# A helical minibinder against a PepSY domain-containing protein

The target is a PepSY domain-containing protein from Thermaceae, and the sequence used here may represent a single domain of it.

Target sequence: MGLEQALEVAQRYLEQRPEPYKAELKYKRREGWLVWEFRLGGFEVWVDAQNGRVNYLRPRPIPPHARRPHLPFQQALSLARTLVPQVEKLELKPKEGLLIWEVRGGPQEIWLDAQSGRVLRRNP

Starting minibinder, 89 residues: DDLIFLATRLMNFYMDIVDKIKKKIKETGNYDKKKLKALKEALRDYRESVFEFLIKIYEGVSKKELKKALKKVIKKRKKLKKEIKKFLQ

This is the structural model for those sequences.
């Protein structure tokens, strides 16, 4: 199940369909689940990547950095897709005094400036 | 925590019922508007009680308070099941 399908599932539970400040494909070792982990709307939601059910829903306060001006998730996702073929992580983070969208796709890790979308780092 | 997974399953029941009701309305094409209104209210009340329970788990309230919140979920689920039966008749 892809990121956008999983995000649609998560947003259905939250009524207002908030945009996330985190989406990450994760293996939850304790549970044995491959999930899309989202943080959105004051909640953390795990959508099972194999069957599309919500396995976990909890309150998670929106951090102060996510309330600062930044590119919306959908714009950051569009930019990330020009840089990696499959986005496995897109997360708004404070890093080294900057606000970034952290992108991971396969072996690549990329930092986008959260306001301009400029590529700040690329590894490798 | 087992309580978080319980609350998640209770929320999944809500979503399954919403989907089943939408399917039933599409299949019949004709339904009692007053019964649907009552059903929607019971659905909303159930959903709100489940979120209240979930929030209280994370707030770390007493076991007594958690049990009271869970009893409210169960009460709203009983009402919801009754309204589902009325709507399907």
């Amino acid at each position: 199940m892809g990121l956008e399908q999983a995000l649609e599932v998560a947003q259905r539970y939250l009524e207002q369909r908030p945009e996330p400040y985190k989406a990450e494909l994760k293996y939850k070792r304790r549970e044995g689940w491959l999930v899309w982990e989202f943080r959105l709307g004051g909640f953390e939601v795990w959508v099972d990547a194999q069957n599309g059910r919500v396995n976990y829903l909890r309150p998670r306060p929106i951090p102060p950095h996510a309330r600062r001006p930044h590119l919306p998730f959908q714009q950051a996702l569009s930019l990330a897709r020009t840089l990696v073929p499959q986005v496995e992580k897109l997360e708004l983070k404070p890093k080294e005094g900057l606000l970034i969208w952290e992108v991971r796709g396969g072996p690549q890790e990329i930092w986008l400036d959260a306001q301009s979308g400029r590529v700040l780092r690329r590894n490798p | 925590d087992d309580l978080i997974f319980l609350a998640t399953r209770l929320m999944n029941f809500y979503m399954d019922i919403v989907d089943k009701i939408k399917k039933k309305i599409k299949e019949t094409g004709n339904y009692d508007k007053k019964k649907l209104k009552a059903l929607k209210e019971a659905l909303r009340d159930y959903r709100e009680s489940v979120f209240e329970f979930l929030i209280k788990i994370y707030e770390g309230v007493s076991k007594k308070e958690l049990k009271k919140a869970l009893k409210k979920v169960i009460k709203k689920r009983k009402k919801l099941k009754k309204e589902i039966k009325k709507f399907l008749q």

The site on the target spans a helix and the neighbouring strands. The helix supplies Arg12 and Tyr13, followed by Leu14 and Glu15 in a loop. Arg53 and Val54 lead into a strand running from Asn55 to Pro59, while Trp33 and Phe43 add aromatic surface nearby. The binder meets this site with its first and second helices.

Each round makes one mutation in the incumbent, the best design so far. All structures and binding effects are computed, and none of these binders has been made or assayed.

## Round 1: Asp19Phe

Asp19Phe, in the binder's first helix, sends computed binding sharply down. The aspartate forms a salt bridge with target Arg12, whereas the phenylalanine variant cannot be placed on the target with confidence. An aromatic ring can stack against arginine, but it seems a poor substitute for an opposite charge here. The starting design remains the incumbent.

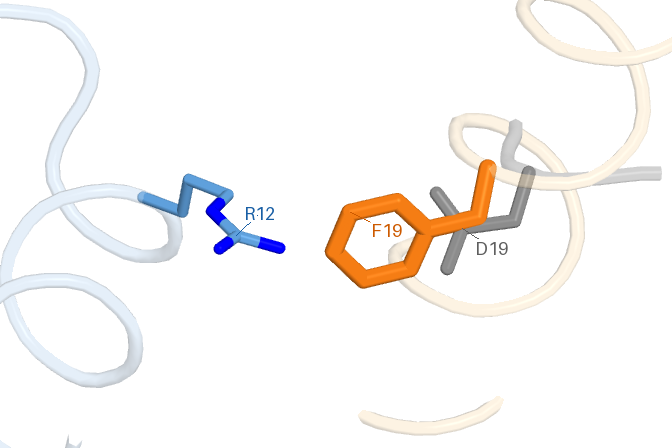
Asp19Phe beside target Arg12, with the old side chain in gray, the new one in orange and the target in blue. In every panel, a dashed line is a polar contact in that particular model; only those that persist from model to model count as bonds in the text.

## Round 2: Met15Glu

Met15Glu, a turn earlier on the same helix, is predicted to be very harmful and is discarded. Methionine lies against target Arg12 and Tyr13, and with glutamate no reliable complex emerges. Although an acid might pair with the arginine, the result suggests that this spot needs nonpolar packing, where a carboxylate would pay heavily for shedding its water.

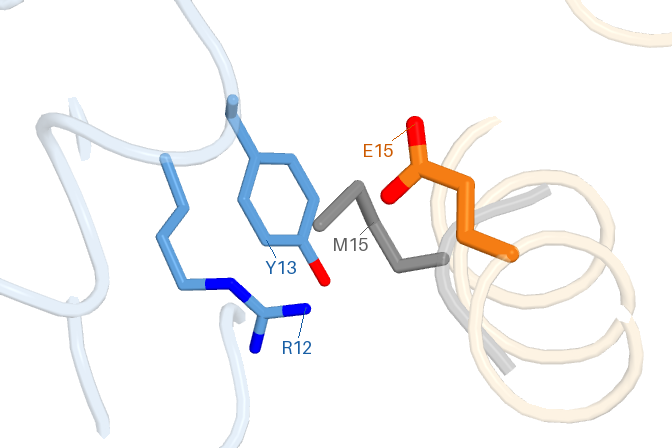
Met15Glu with target Arg12 and Tyr13, the variant superimposed on the earlier design's pose.

## Round 3: Tyr58Trp

Tyr58Trp, in the second helix, scores below the incumbent. Tyrosine rests on target Arg58 and Pro59 and hydrogen-bonds to that arginine. Tryptophan keeps the packing and also reaches target Tyr56, but loses the hydrogen bond. The added surface apparently fails to repay the exchange, so tyrosine stays.

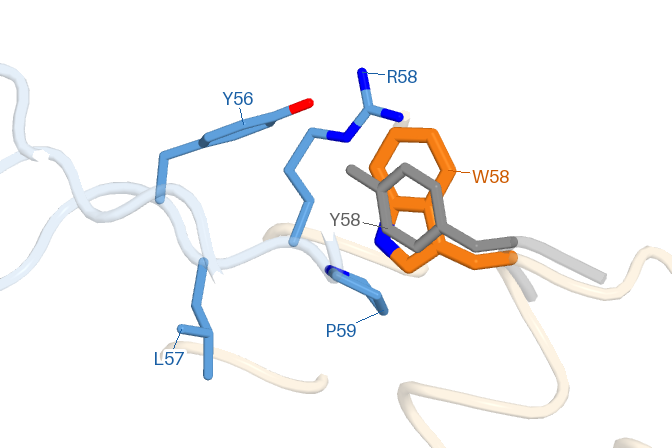
Tyr58Trp alongside target Tyr56, Leu57, Arg58 and Pro59.

## Round 4: Phe51Tyr

With Phe51Tyr, also in the second helix, the design underperforms badly in silico. Phenylalanine sits against the hydrophobic side chains of target Phe43 and Leu57, while the tyrosine variant has no well-defined binding mode. The only addition is a hydroxyl, which may be too polar or too bulky for this spot. The mutation is dropped.

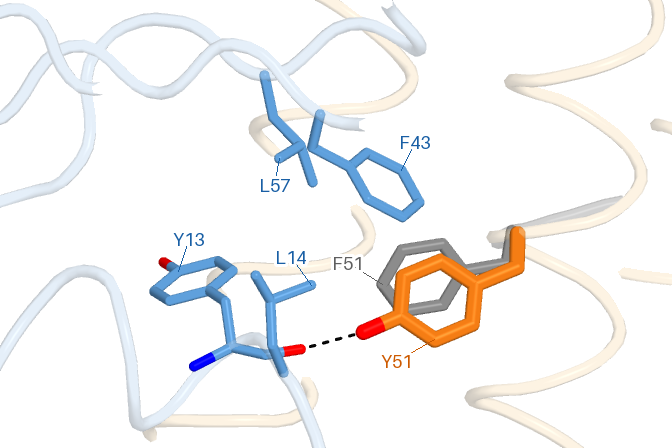
Phe51Tyr among target Tyr13, Leu14, Phe43 and Leu57.

## Round 5: Asp16Asn

Computed binding goes far down with Asp16Asn in the first helix, and the incumbent stands. Aspartate makes a salt bridge with target Arg53, and the amide leaves the binder's placement uncertain. Because asparagine has nearly the same size and shape, the missing charge is the likeliest cause.

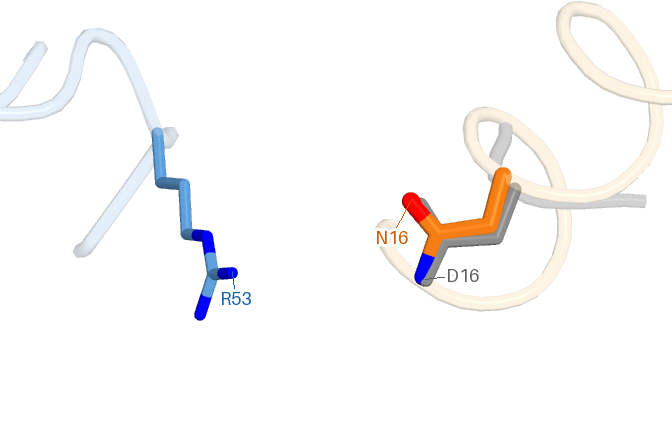
Asp16Asn next to target Arg53.

## Round 6: Asp16Thr

Asp16Thr scores far below the incumbent and is set aside. The ion pair with target Arg53 is again removed, and again no trustworthy complex results. Threonine and asparagine differ in shape but can each form hydrogen bonds, so together they suggest that polarity without charge is insufficient at this position.

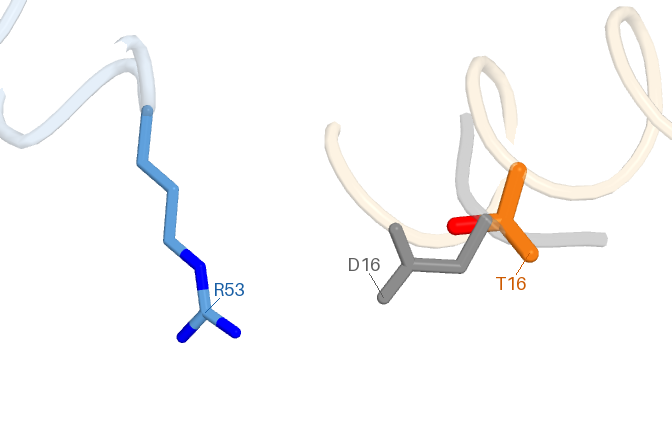
Asp16Thr next to target Arg53.

## Round 7: Asn12Ser

Asn12Ser, in the first helix, is predicted to be strongly harmful and is not kept. The binder's asparagine hydrogen-bonds to target Tyr13 and to the backbone of target Val54, linking the helical and strand sides of the site. The serine variant finds no convincing position. Its short side chain probably neither spans that gap nor fills it.

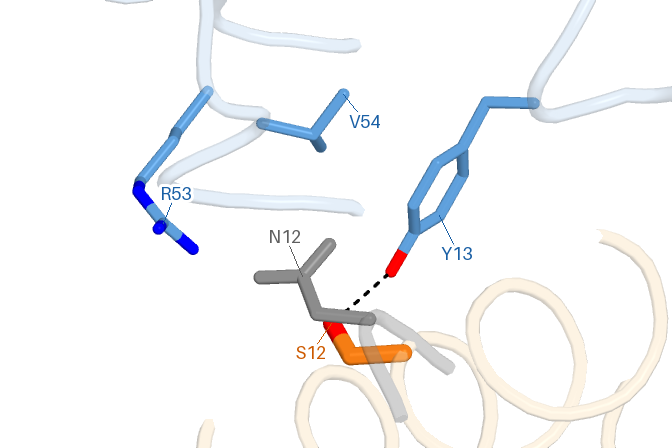
Asn12Ser with target Tyr13, Arg53 and Val54.

## Round 8: Asn12Phe

Asn12Phe underperforms in silico by a wide margin, leaving the incumbent unchanged. Phenylalanine cannot reproduce the hydrogen bonds to target Tyr13 and Val54, and the modelled complex is too uncertain to reveal replacement contacts. A plausible reading is that the ring exceeds the available space.

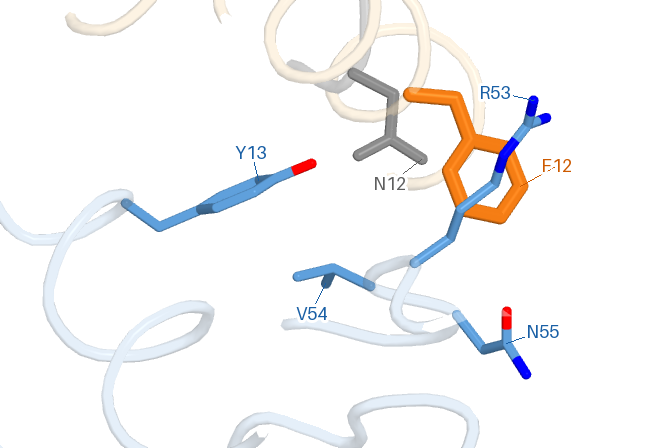
Asn12Phe with target Tyr13, Arg53, Val54 and Asn55.

## Round 9: Asn12Val

With Asn12Val, computed binding goes up, and the variant becomes the incumbent. Valine gives up the hydrogen bonds to target Tyr13 and Val54 and instead packs against Tyr13. Nearby, binder Thr8 loses its contact with target Asn55.

Taken together, the variants at this position suggest that fit matters more than hydrogen bonding. Serine seems too small and phenylalanine too large, whereas valine is close to asparagine in size and costs less to remove from water.

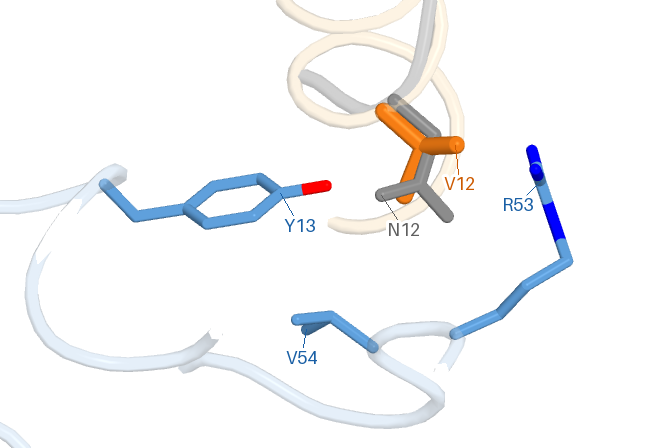
Asn12Val with target Tyr13, Arg53 and Val54.

## Round 10: Thr8Val

Thr8Val, in the first helix, scores far below the new incumbent and is rejected. Threonine touches target Val54 and Tyr56 and hydrogen-bonds to the backbone of target Leu57. Valine has almost the same shape, with a methyl replacing the hydroxyl, yet yields no dependable pose. The hydroxyl probably matters because it satisfies a backbone group that would otherwise be covered without a partner.

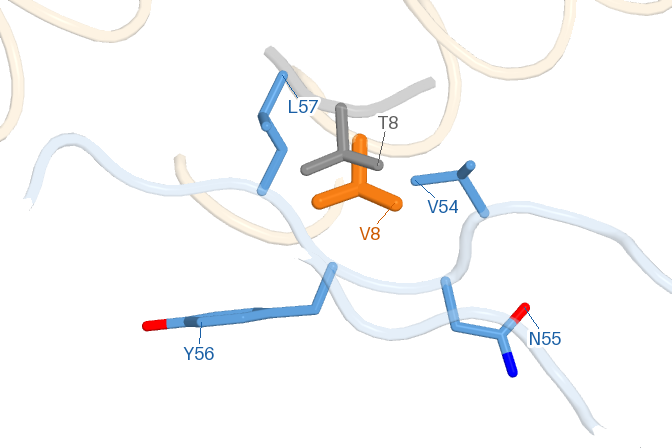
Thr8Val against target Val54, Asn55, Tyr56 and Leu57.

## Round 11: Ile55Tyr

Ile55Tyr, in the second helix, outperforms the incumbent in silico. Isoleucine only grazes target Pro59, while tyrosine lies against both Pro59 and Phe43. Binder Thr8 also regains its contact with target Asn55.

Aromatic rings pack well against proline and against one another, and the longer side chain appears to cover surface that isoleucine leaves unused. The incumbent now carries Asn12Val/Ile55Tyr.

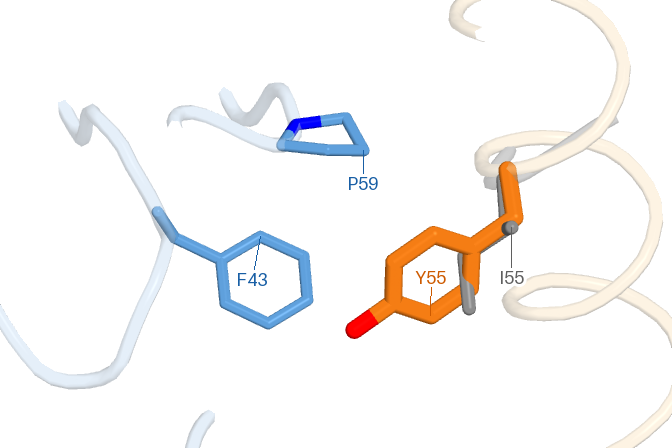
Ile55Tyr beside target Phe43 and Pro59.

## Round 12: Thr8Val

On the Asn12Val/Ile55Tyr background, Thr8Val drives computed binding steeply down once more. Threonine here contacts target Val54, Asn55 and Tyr56 and retains its hydrogen bond to the Leu57 backbone. Without the hydroxyl, the binder has no credible placement. The added packing on the second helix evidently cannot compensate, and threonine is retained.

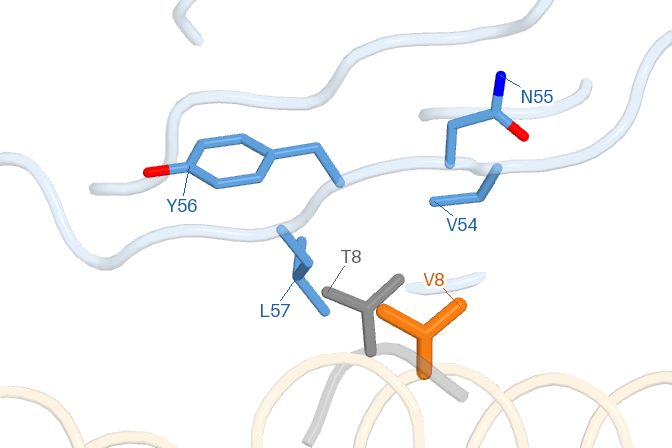
Thr8Val with target Val54, Asn55, Tyr56 and Leu57.

## Round 13: Phe51Tyr

Phe51Tyr, applied to the current incumbent, is predicted to be very harmful and is not adopted. Phenylalanine in this design rests on target Phe43. Tyrosine preserves that contact and adds a hydrogen bond to the backbone of target Tyr13, while binder Leu54 loses its packing against target Arg58.

These contacts alone do not explain so large a loss. As in round 4, the hydroxyl may cost more to bury or accommodate than it can return.

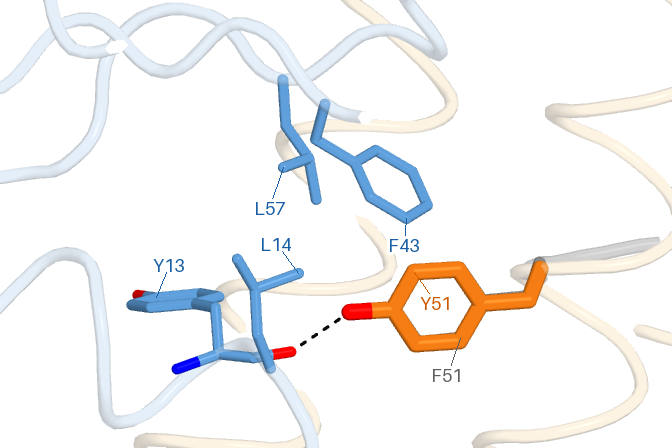
Phe51Tyr surrounded by target Tyr13, Leu14, Phe43 and Leu57.

## Round 14: Phe5Lys

Phe5Lys, near the start of the first helix, underperforms severely in silico. Phenylalanine forms an aromatic cluster with target Trp33 and Tyr56. Lysine abandons that packing for a salt bridge with target Glu31. An ion pair between a flexible side chain and a loop is probably worth much less than the buried ring surface, and phenylalanine stays.

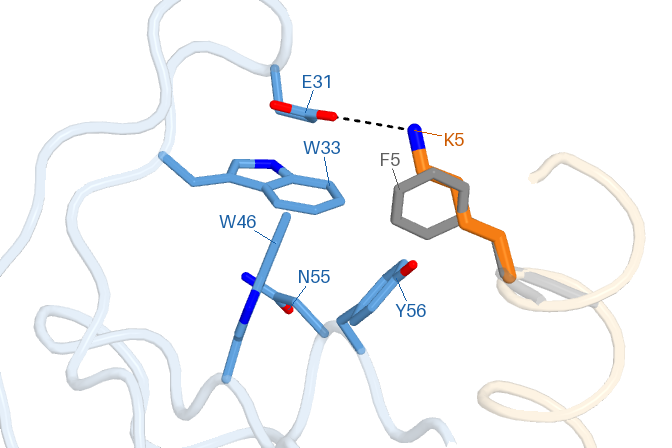
Phe5Lys with target Glu31, Trp33, Trp46, Asn55 and Tyr56.

## Round 15: Asp19Ser

The Asp19Ser variant scores far below the incumbent and is discarded. Serine cannot maintain the salt bridge to target Arg12, and the predicted arrangement becomes unreliable. A small polar residue thus fares as poorly as the large nonpolar one in round 1, which points to lost charge as the common cause.

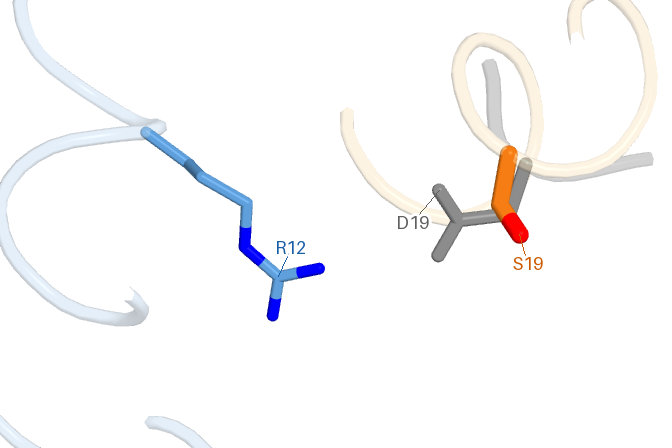
Asp19Ser beside target Arg12.

## Round 16: Tyr55His

Computed binding goes down markedly with Tyr55His, so the incumbent holds. Tyrosine covers target Phe43 and Pro59, whereas the histidine variant settles into no clear position. Histidine is aromatic but smaller and more polar. Since even isoleucine supports a defined complex in earlier designs, the position seems to favor nonpolar surface as well as reach.

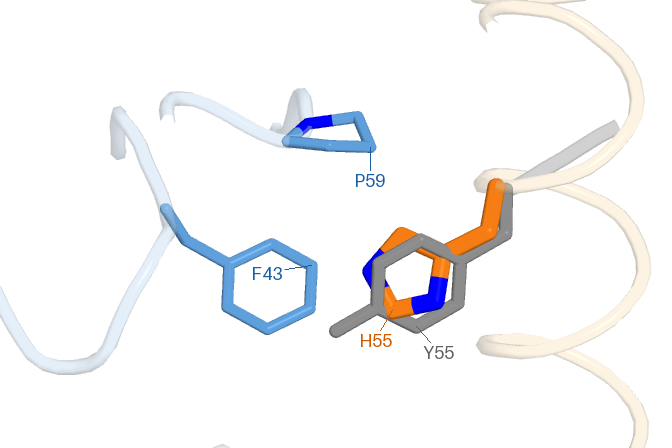
Tyr55His beside target Phe43 and Pro59.

## Round 17: Tyr58Leu

Tyr58Leu is predicted to be highly harmful and is not carried forward. In this incumbent the tyrosine lies on target Pro59, without the hydrogen bond to target Arg58 seen at the start. The leucine variant cannot be positioned reliably, a larger effect than that modest contact would suggest. With tryptophan also unfavorable in round 3, the size and flat shape of tyrosine may be what suits this end of the site.

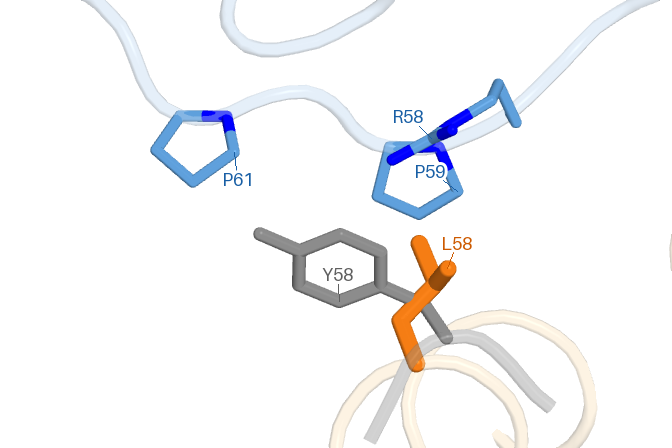
Tyr58Leu near target Arg58, Pro59 and Pro61.

## The resulting design: Asn12Val/Ile55Tyr

The best design overall is Asn12Val/Ile55Tyr. It scores far above the starting design, and its interface is predicted with confidence.

Final sequence: DDLIFLATRLMVFYMDIVDKIKKKIKETGNYDKKKLKALKEALRDYRESVFEFLYKIYEGVSKKELKKALKKVIKKRKKLKKEIKKFLQ

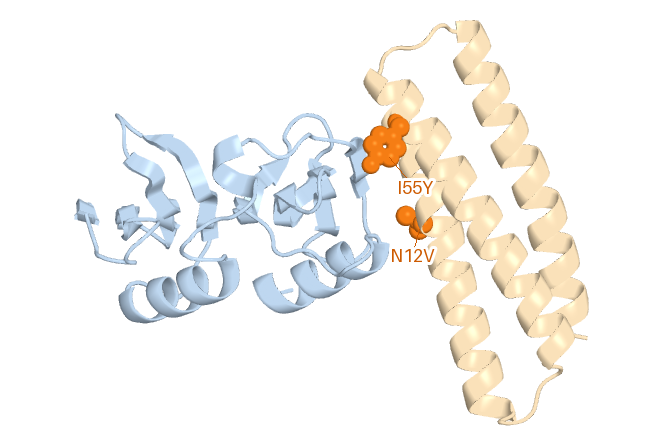
The whole final complex, with the target in pale blue, the binder in pale orange and the side chains changed by Asn12Val/Ile55Tyr as orange spheres.

## What this target wants from a binder

Along the binder's first helix, the predictions favor a specific order of chemistries. Phe5 supplies a ring for target Trp33 and Tyr56, and Thr8 supplies a hydroxyl for the target's Leu57 backbone. Compact Val12 and nonpolar Met15 pack against target Tyr13. Asp16 and Asp19 then present negative charges to target Arg53 and Arg12, respectively.

On the second helix, they favor a largely aromatic surface over target Phe43 and Pro59, with phenylalanine at binder position 51 and tyrosines at 55 and 58. Binder Ile4, Met11 and Leu54 add packing, and binder Arg47 pairs with target Glu15, although no round tests these positions.

The predictions argue against neutralizing either aspartate, removing the hydroxyl at position 8, adding one at 51, or putting charge into the packing positions 5 and 15. They also disfavor a very small or bulky residue at 12, histidine at 55, and leucine or tryptophan at 58. A new hydrogen bond or salt bridge is no guarantee of better computed binding. The gains here come from well-fitted packing, added while the threonine's backbone hydrogen bond and the existing salt bridges stay in place.